Client: The target is a transcriptional regulator from Phycisphaerales, possibly a single domain of it. How does the starting minibinder sit on it?

Target sequence: MPLFDANTLIRLFHRKWAVPMLAELARTGGSRVVVLRNKLGASPAAVRQTLDHLIDLKLITPNPGHGHPLRPEYILTALGQAAAESCARIQSSGKRLGAGELIGRKWTLPVLWSVAQEPLRFGEIAERASPVTDRALSQSLKDLEDSRLIKRKALGTRPPAYLYGLHARAQAIASALADLAA

Starting design: MSEEEGKTEEERSRERFEEAKKFALKMAKAIRGYRRLLRELVKAGIITEEEAERYQEEMFEAASKRLYRILTG

In silico complex, binder last:
Amino acid sequence: MPLFDANTLIRLFHRKWAVPMLAELARTGGSRVVVLRNKLGASPAAVRQTLDHLIDLKLITPNPGHGHPLRPEYILTALGQAAAESCARIQSSGKRLGAGELIGRKWTLPVLWSVAQEPLRFGEIAERASPVTDRALSQSLKDLEDSRLIKRKALGTRPPAYLYGLHARAQAIASALADLAA
Amino acid sequence: MSEEEGKTEEERSRERFEEAKKFALKMAKAIRGYRRLLRELVKAGIITEEEAERYQEEMFEAASKRLYRILTG
């Protein structure tokens, strides 16, 4: 079973806090729930849901040790360490671009990943980012274009058609996504 | 009392975590390199796609077992 295929990447990005949590864990190797909540500014429910999600993806594991109140409660796996390093680069790049909020949205990273290798038509992106809806995809593309993370090019055809491609500003994010996929 | 005999559970827990962290870092690099190698072997026809998936799974399972032993040792 591939560890970083397209389906796994989409599942990783479905939780708002997954990338920021892995980015924090890249720095520490493991952490406690209270520390993660404080660092992320996330609700207790959001942190729990994200931890469960990362366990399900086998990116973190509960620390089996007992009886010590300050020990890390969750530890990166080897796969998790690899993913966390790329997530740290994505989050850092998003901050430098003033796009931190946008990077946290469900479809931003799947869409950027979809067009990283070549410009695509709307329907092609929808297929690669399945199960995105057309409404969600249309909104994501608009937000990404407004933030200059993608660019749209008219093909000059009849009926009108457009290609969506990676903006040069997003190259560092695309490189980090490629490390996760490759 | 010797350093080994005088260590608290807190010190032992910290040492296990630091060893686990070093292991995870080392294995993360190895996993990336191994995945690239397996893909080249499939492209060259030396192994099948199914064999490559199995070898990758086996490496991940072995890494997970070692991590558990480090954390519990």

Consultant: The structures and binding effects discussed here are computed predictions, not experimental findings. The binder uses two helices. On the first, Phe17 and Lys21 meet the target around Gly29, while Leu25, Ala28, Ile31 and Arg32 lie along the target helix bearing Ala78, Gln81, Ala82 and Glu85. On the second, Phe60 rests on target Leu79, and Tyr68, Leu71 and Thr72 gather around target Pro64. Each variant is compared with the reference, meaning the best design so far.

Client: Binder Ala24 only grazes target Leu76, Thr77, Ala78 and Gln81. What does A24W do?

Consultant: It brings a large predicted loss, and no reliable binding pose emerges. The broad, rigid indole probably cannot fit against this stretch.

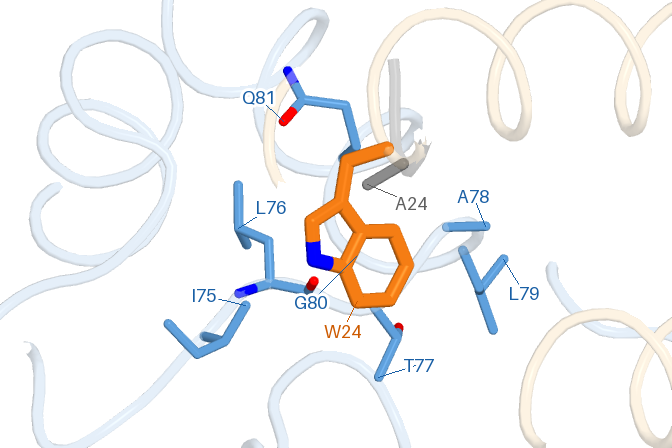
A24W overlaid on the reference pose near target Leu76 to Gln81, with the old side chain gray, the new one orange and target residues blue. Dashes in these pictures mark polar contacts in a single prediction; the text goes by what most predictions agree on, which may be fewer bonds.

Client: Binder Phe17 lies against target Gly29, Gly30, Pro72 and Ile75. How about F17Y?

Consultant: That is predicted to weaken binding greatly, leaving the binder's placement uncertain. Tyrosine adds only a hydroxyl, which may lack room or a hydrogen-bond partner here.

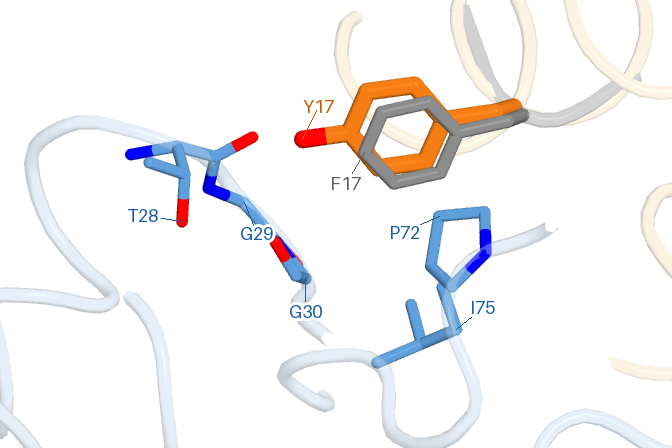
F17Y overlaid on the reference pose near target Gly29, Gly30, Pro72 and Ile75.

Client: Binder Arg39 touches target Ala182 and hydrogen-bonds to its backbone. And R39F?

Consultant: A predicted loss. Phe39 merely brushes target Met1. Binder Arg32 gains a hydrogen bond to target Ser86 and binder Glu53 settles on Met1, but these apparently do not make up for releasing the target's C-terminus.

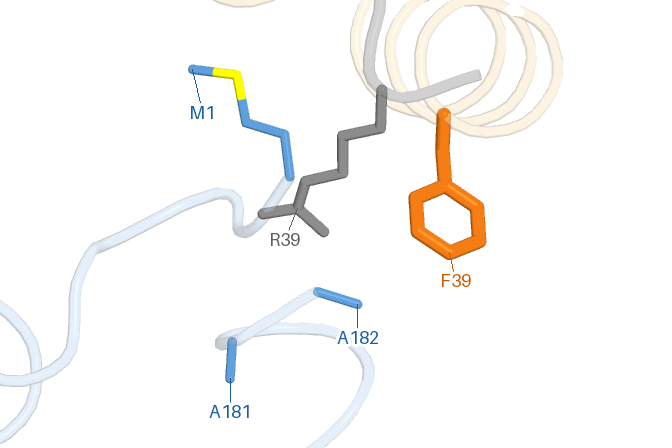
R39F with target Met1, Ala181 and Ala182.

Client: E53K reverses the charge of a binder residue that scarcely reaches target Met1. Does it matter?

Consultant: Predicted binding is essentially unchanged. Lys53 makes the same faint contact, so charge seems unimportant at this edge.

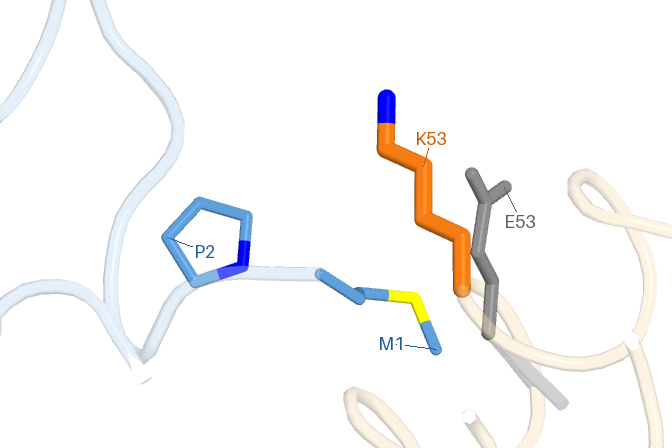
E53K beside target Met1 and Pro2.

Client: Binder Arg16 has no lasting contact with the target. What happens with R16E?

Consultant: There is a large predicted loss, with no dependable pose. The contacts do not explain it, though reversing the charge might disturb the binder's own helix or longer-range electrostatics.

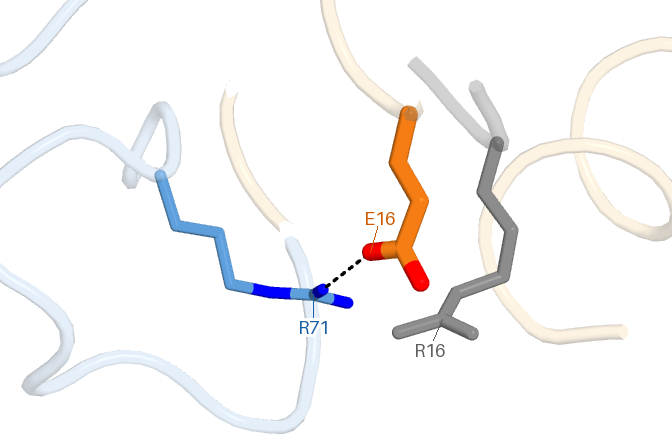
R16E with target Arg71.

Client: Binder Arg32 leans on target Ala82, hydrogen-bonds to its backbone and forms a salt bridge with target Glu85. What about R32G?

Consultant: Binding is predicted to weaken sharply, and the binder finds no clear placement. Glycine removes the side chain behind those interactions and probably loosens the helix too.

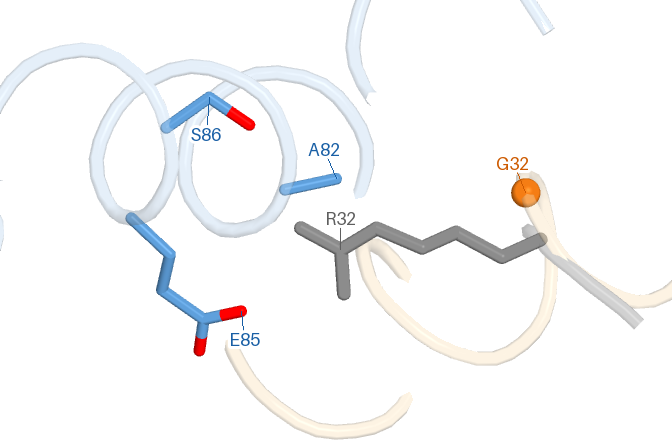
R32G overlaid on the reference pose near target Ala82, Glu85 and Ser86.

Client: Back at binder Glu53, with its light touch on target Met1, what does E53N give?

Consultant: No appreciable predicted gain or loss. Asn53 still skims Met1, which binder Arg39 now contacts as well. Negative, positive and neutral polar side chains all seem acceptable at 53.

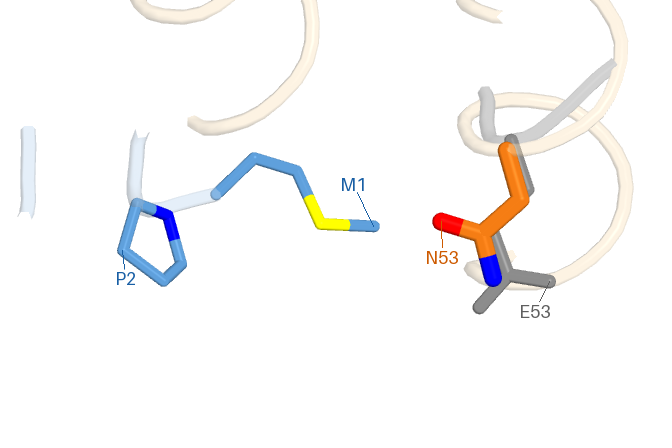
E53N beside target Met1 and Pro2.

Client: Binder Ala28 sits against target Gln81 and Ala82. How does A28L fare?

Consultant: The predicted loss is large, and no trustworthy pose remains. The helices likely approach so closely here that a methyl fits where a branched leucine pushes them apart.

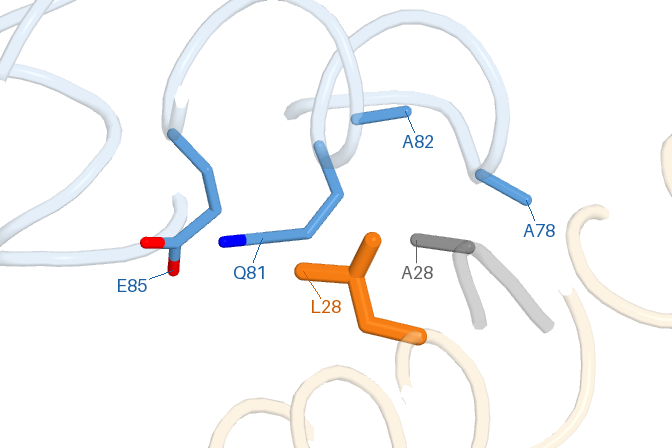
A28L with target Ala78, Gln81, Ala82 and Glu85.

Client: What about A24R, at the binder alanine that skims target Leu76 to Ala78 and Gln81?

Consultant: Predicted binding stays about level. Arg24 lies along target Gly29, Leu76, Thr77 and Gln81, hydrogen-bonding to Gln81. Meanwhile, binder Lys21 loses its hold on target Thr28 and Gly29, and binder Arg39 its bond to target Ala182, so the effects may cancel. Since arginine fits, tryptophan's problem is probably its shape and rigidity.

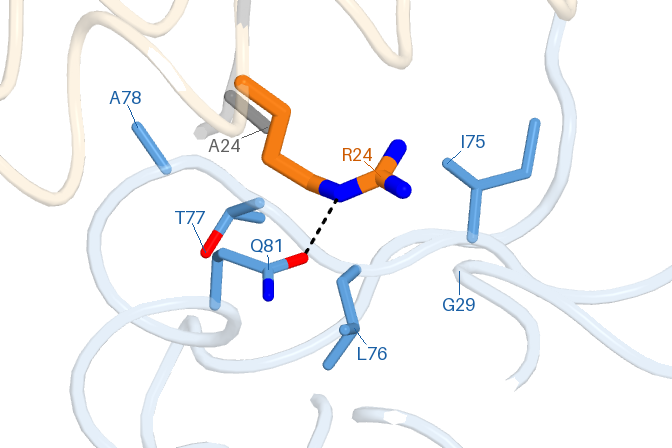
A24R with target Gly29, Leu76, Thr77 and Gln81.

Client: Binder Ala63 makes only glancing contact with target Ala78. And A63L?

Consultant: It is predicted to weaken binding substantially. Leu63 gets no better grip on Ala78. Binder Glu9 picks up target His66, and binder Arg39 trades its bond to target Ala182 for contact with target Met1. Those shifts hardly explain so large a drop; leucine may crowd the binder's own helices.

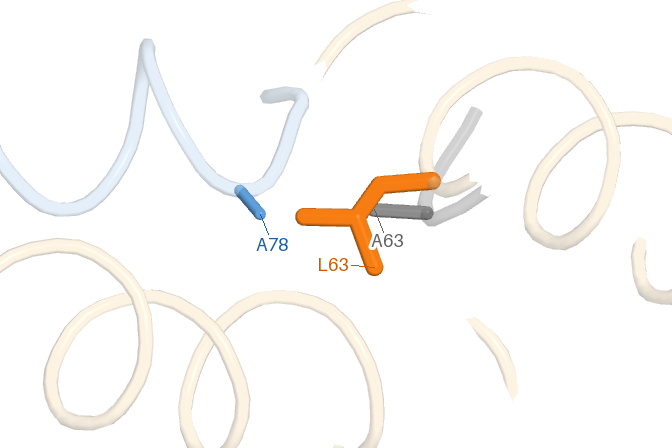
A63L beside target Ala78.

Client: Binder Phe60 rests on target Leu79. What comes of F60L?

Consultant: A predicted gain, and this variant becomes the reference. Leu60 keeps the Leu79 contact, while binder Arg32 gains a hydrogen bond to the backbone of target Asp179. The smaller hydrophobic side chain may let the binder seat more comfortably.

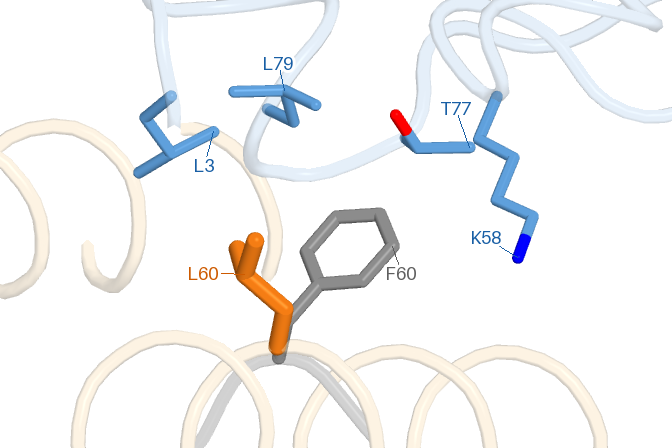
F60L with target Leu3, Lys58, Thr77 and Leu79.

Client: In this reference, binder Arg32 touches target Ala82 and hydrogen-bonds to target Ser86 and the backbones of Ala82 and Asp179. What does R32K do?

Consultant: It makes little predicted difference, so arginine stays. Lys32 gives up those hydrogen bonds, but remains against Ala82 and forms a salt bridge with target Glu85. Considered alongside glycine, this suggests that a long, positive side chain matters more than the exact bonds.

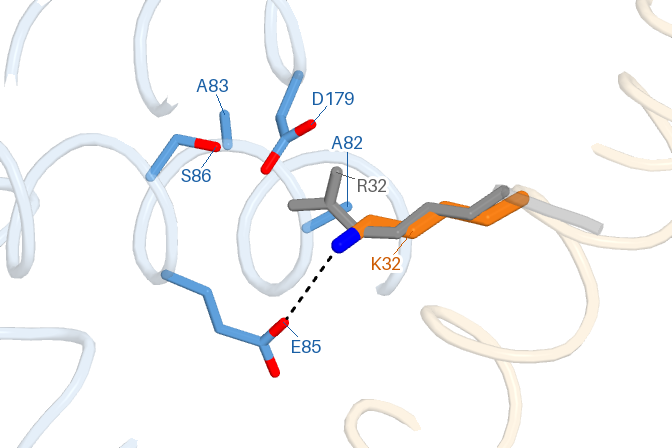
R32K with target Ala82, Glu85, Ser86 and Asp179.

Client: Binder Glu10 contacts target His68 and hydrogen-bonds to it. How about E10N?

Consultant: Binding is predicted to hold steady. Asn10 stays against His68 and bonds to its backbone instead, so the negative charge appears dispensable.

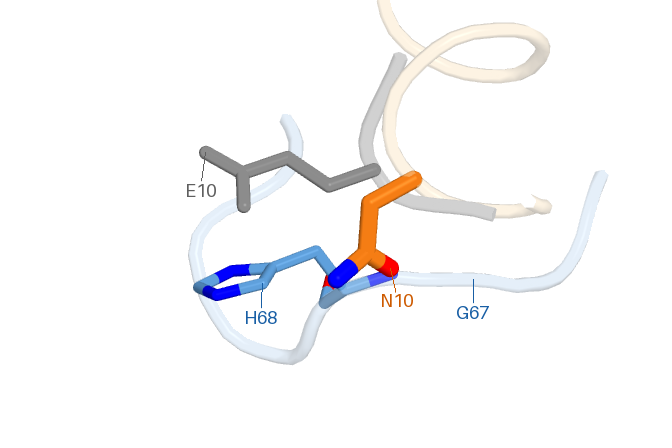
E10N with target Gly67 and His68.

Client: Binder Leu71 nestles against target Pro64 and Ile75. What follows from L71F?

Consultant: A large predicted loss, with no convincing pose. Both residues are hydrophobic, so the likely difficulty is fitting a larger, flat ring into a space that suits leucine.

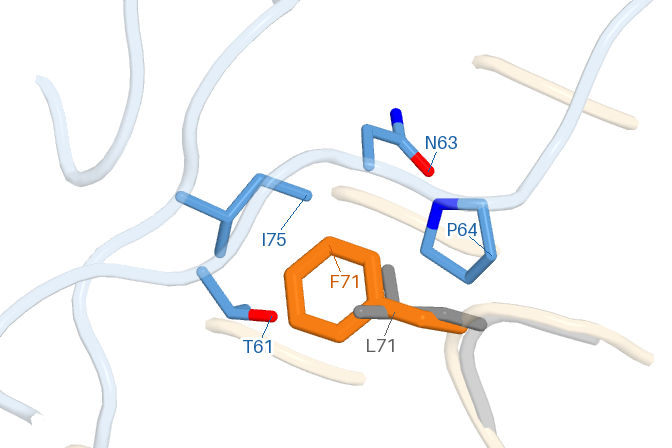
L71F overlaid on the reference pose near target Thr61, Asn63, Pro64 and Ile75.

Client: Binder Leu67 lies on target Thr77. What is the effect of L67Q?

Consultant: It is predicted to strengthen binding, and joins F60L in the reference. Gln67 hydrogen-bonds to the backbone of target Leu76, which leucine's side chain cannot do. Binder Arg14 gains a salt bridge with target Glu73, binder Phe17 moves from target Gly29 and Pro72 to Asn63 and Glu73, and binder Glu10 stops resting on target His68. Both the new backbone bond and this rearrangement may contribute.

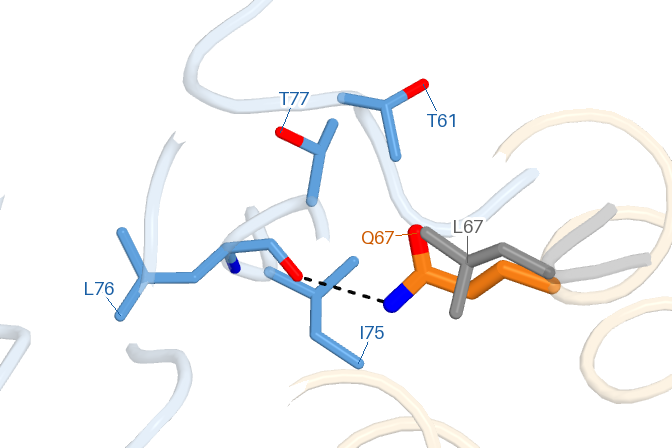
L67Q with target Thr61, Ile75, Leu76 and Thr77.

Client: Binder Ala24 still just grazes target Leu76 to Ala78 and Gln81. How does A24W do on this reference?

Consultant: Again the predicted loss is large and the pose unresolved. The adjusted interface seems to offer the indole no more room.

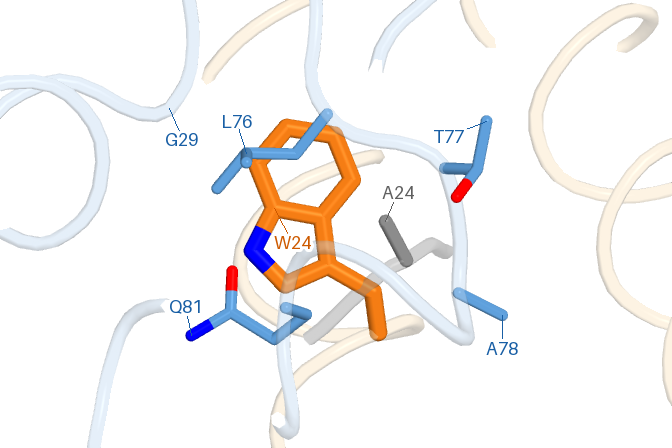
A24W with target Gly29, Leu76, Thr77, Ala78 and Gln81.

Client: Binder Arg39 now only brushes target Met1. What about R39F here?

Consultant: This time predicted binding barely moves, and the reference stands. Phe39 brushes Met1 too, while binder Phe17 loses contact with target Tyr74. Arg39 no longer holds target Ala182 in this reference, which may be why replacing it costs so little.

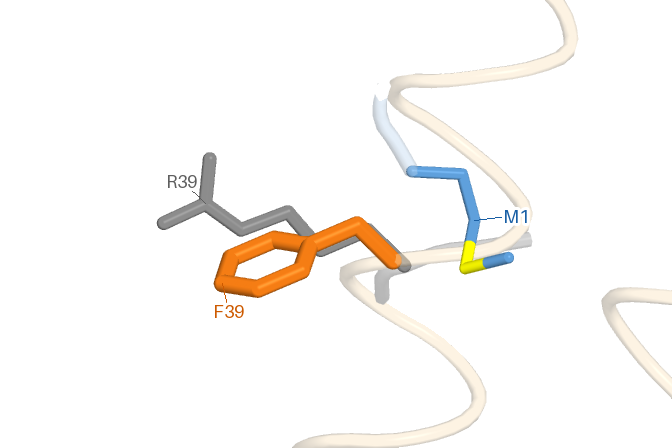
R39F beside target Met1.

Client: Binder Ala20 lightly touches target Ile75. And A20W?

Consultant: That change is predicted to weaken binding. Trp20 does reach target Thr77 and Ala78 and hydrogen-bonds to the backbone of target Leu76. However, binder Arg14 loses its salt bridge with target Glu73, binder Phe17 returns from target Asn63 and Glu73 to Gly29 and Pro72, and binder Glu10 rests on target His68 again. The ring seems to win local contacts by undoing the arrangement that came with Gln67.

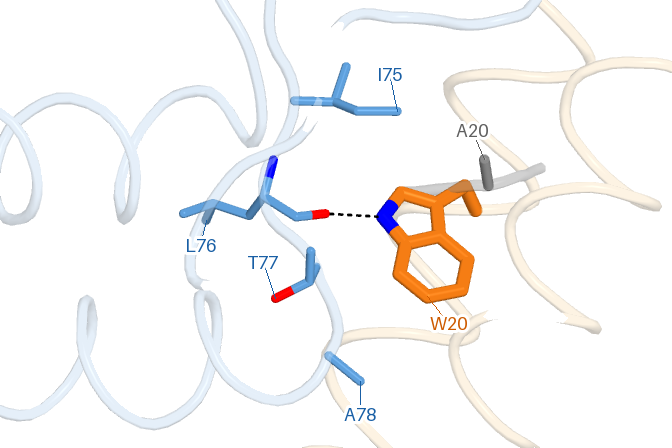
A20W with target Ile75, Leu76, Thr77 and Ala78.

Client: Which design comes out best overall?

Consultant: The one carrying F60L and L67Q, which shows a large predicted gain over the start and a confidently modelled interface.

Final design: MSEEEGKTEEERSRERFEEAKKFALKMAKAIRGYRRLLRELVKAGIITEEEAERYQEEMLEAASKRQYRILTG

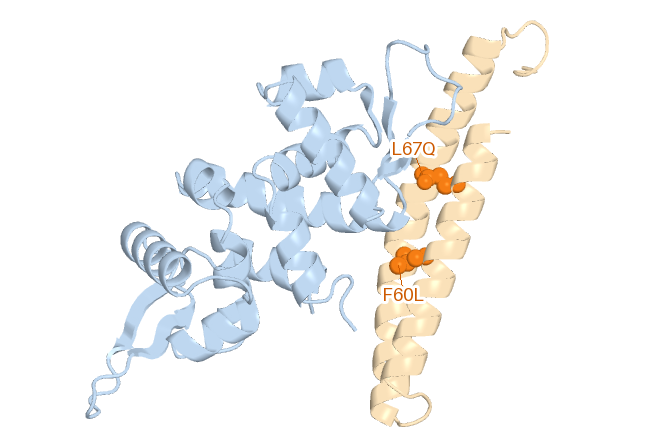
The final complex, with the target pale blue, the binder pale orange and the side chains that differ from the start as orange spheres.

Client: So what does this target want from a binder?

Consultant: The predictions favor a close fit along target Ile75 to Glu85 and the loops beside it. On the binder's first helix, they favor phenylalanine at 17 against target Ile75 and its neighbors, alanine at 28 against target Gln81 and Ala82, and arginine or lysine at 32 near target Glu85. On the second, they favor leucine at 60 on target Leu79, glutamine at 67 for the backbone of target Leu76, and leucine at 71 against target Pro64 and Ile75.

Binder Arg14, Lys21, Leu25, Ile31, Arg35, Tyr68 and Thr72 also contact the target in the final model, though no variant tests them. Binder positions 10 and 53 accept other polar residues, 24 tolerates arginine, and the need for arginine at 39 depends on the surrounding design.

The predictions argue against tryptophan at binder positions 20 or 24, leucine at 28 or 63, tyrosine at 17, phenylalanine at 71, glycine at 32 and glutamate at 16. On this surface they favor well-fitted side chains and a well-placed hydrogen bond over added bulk.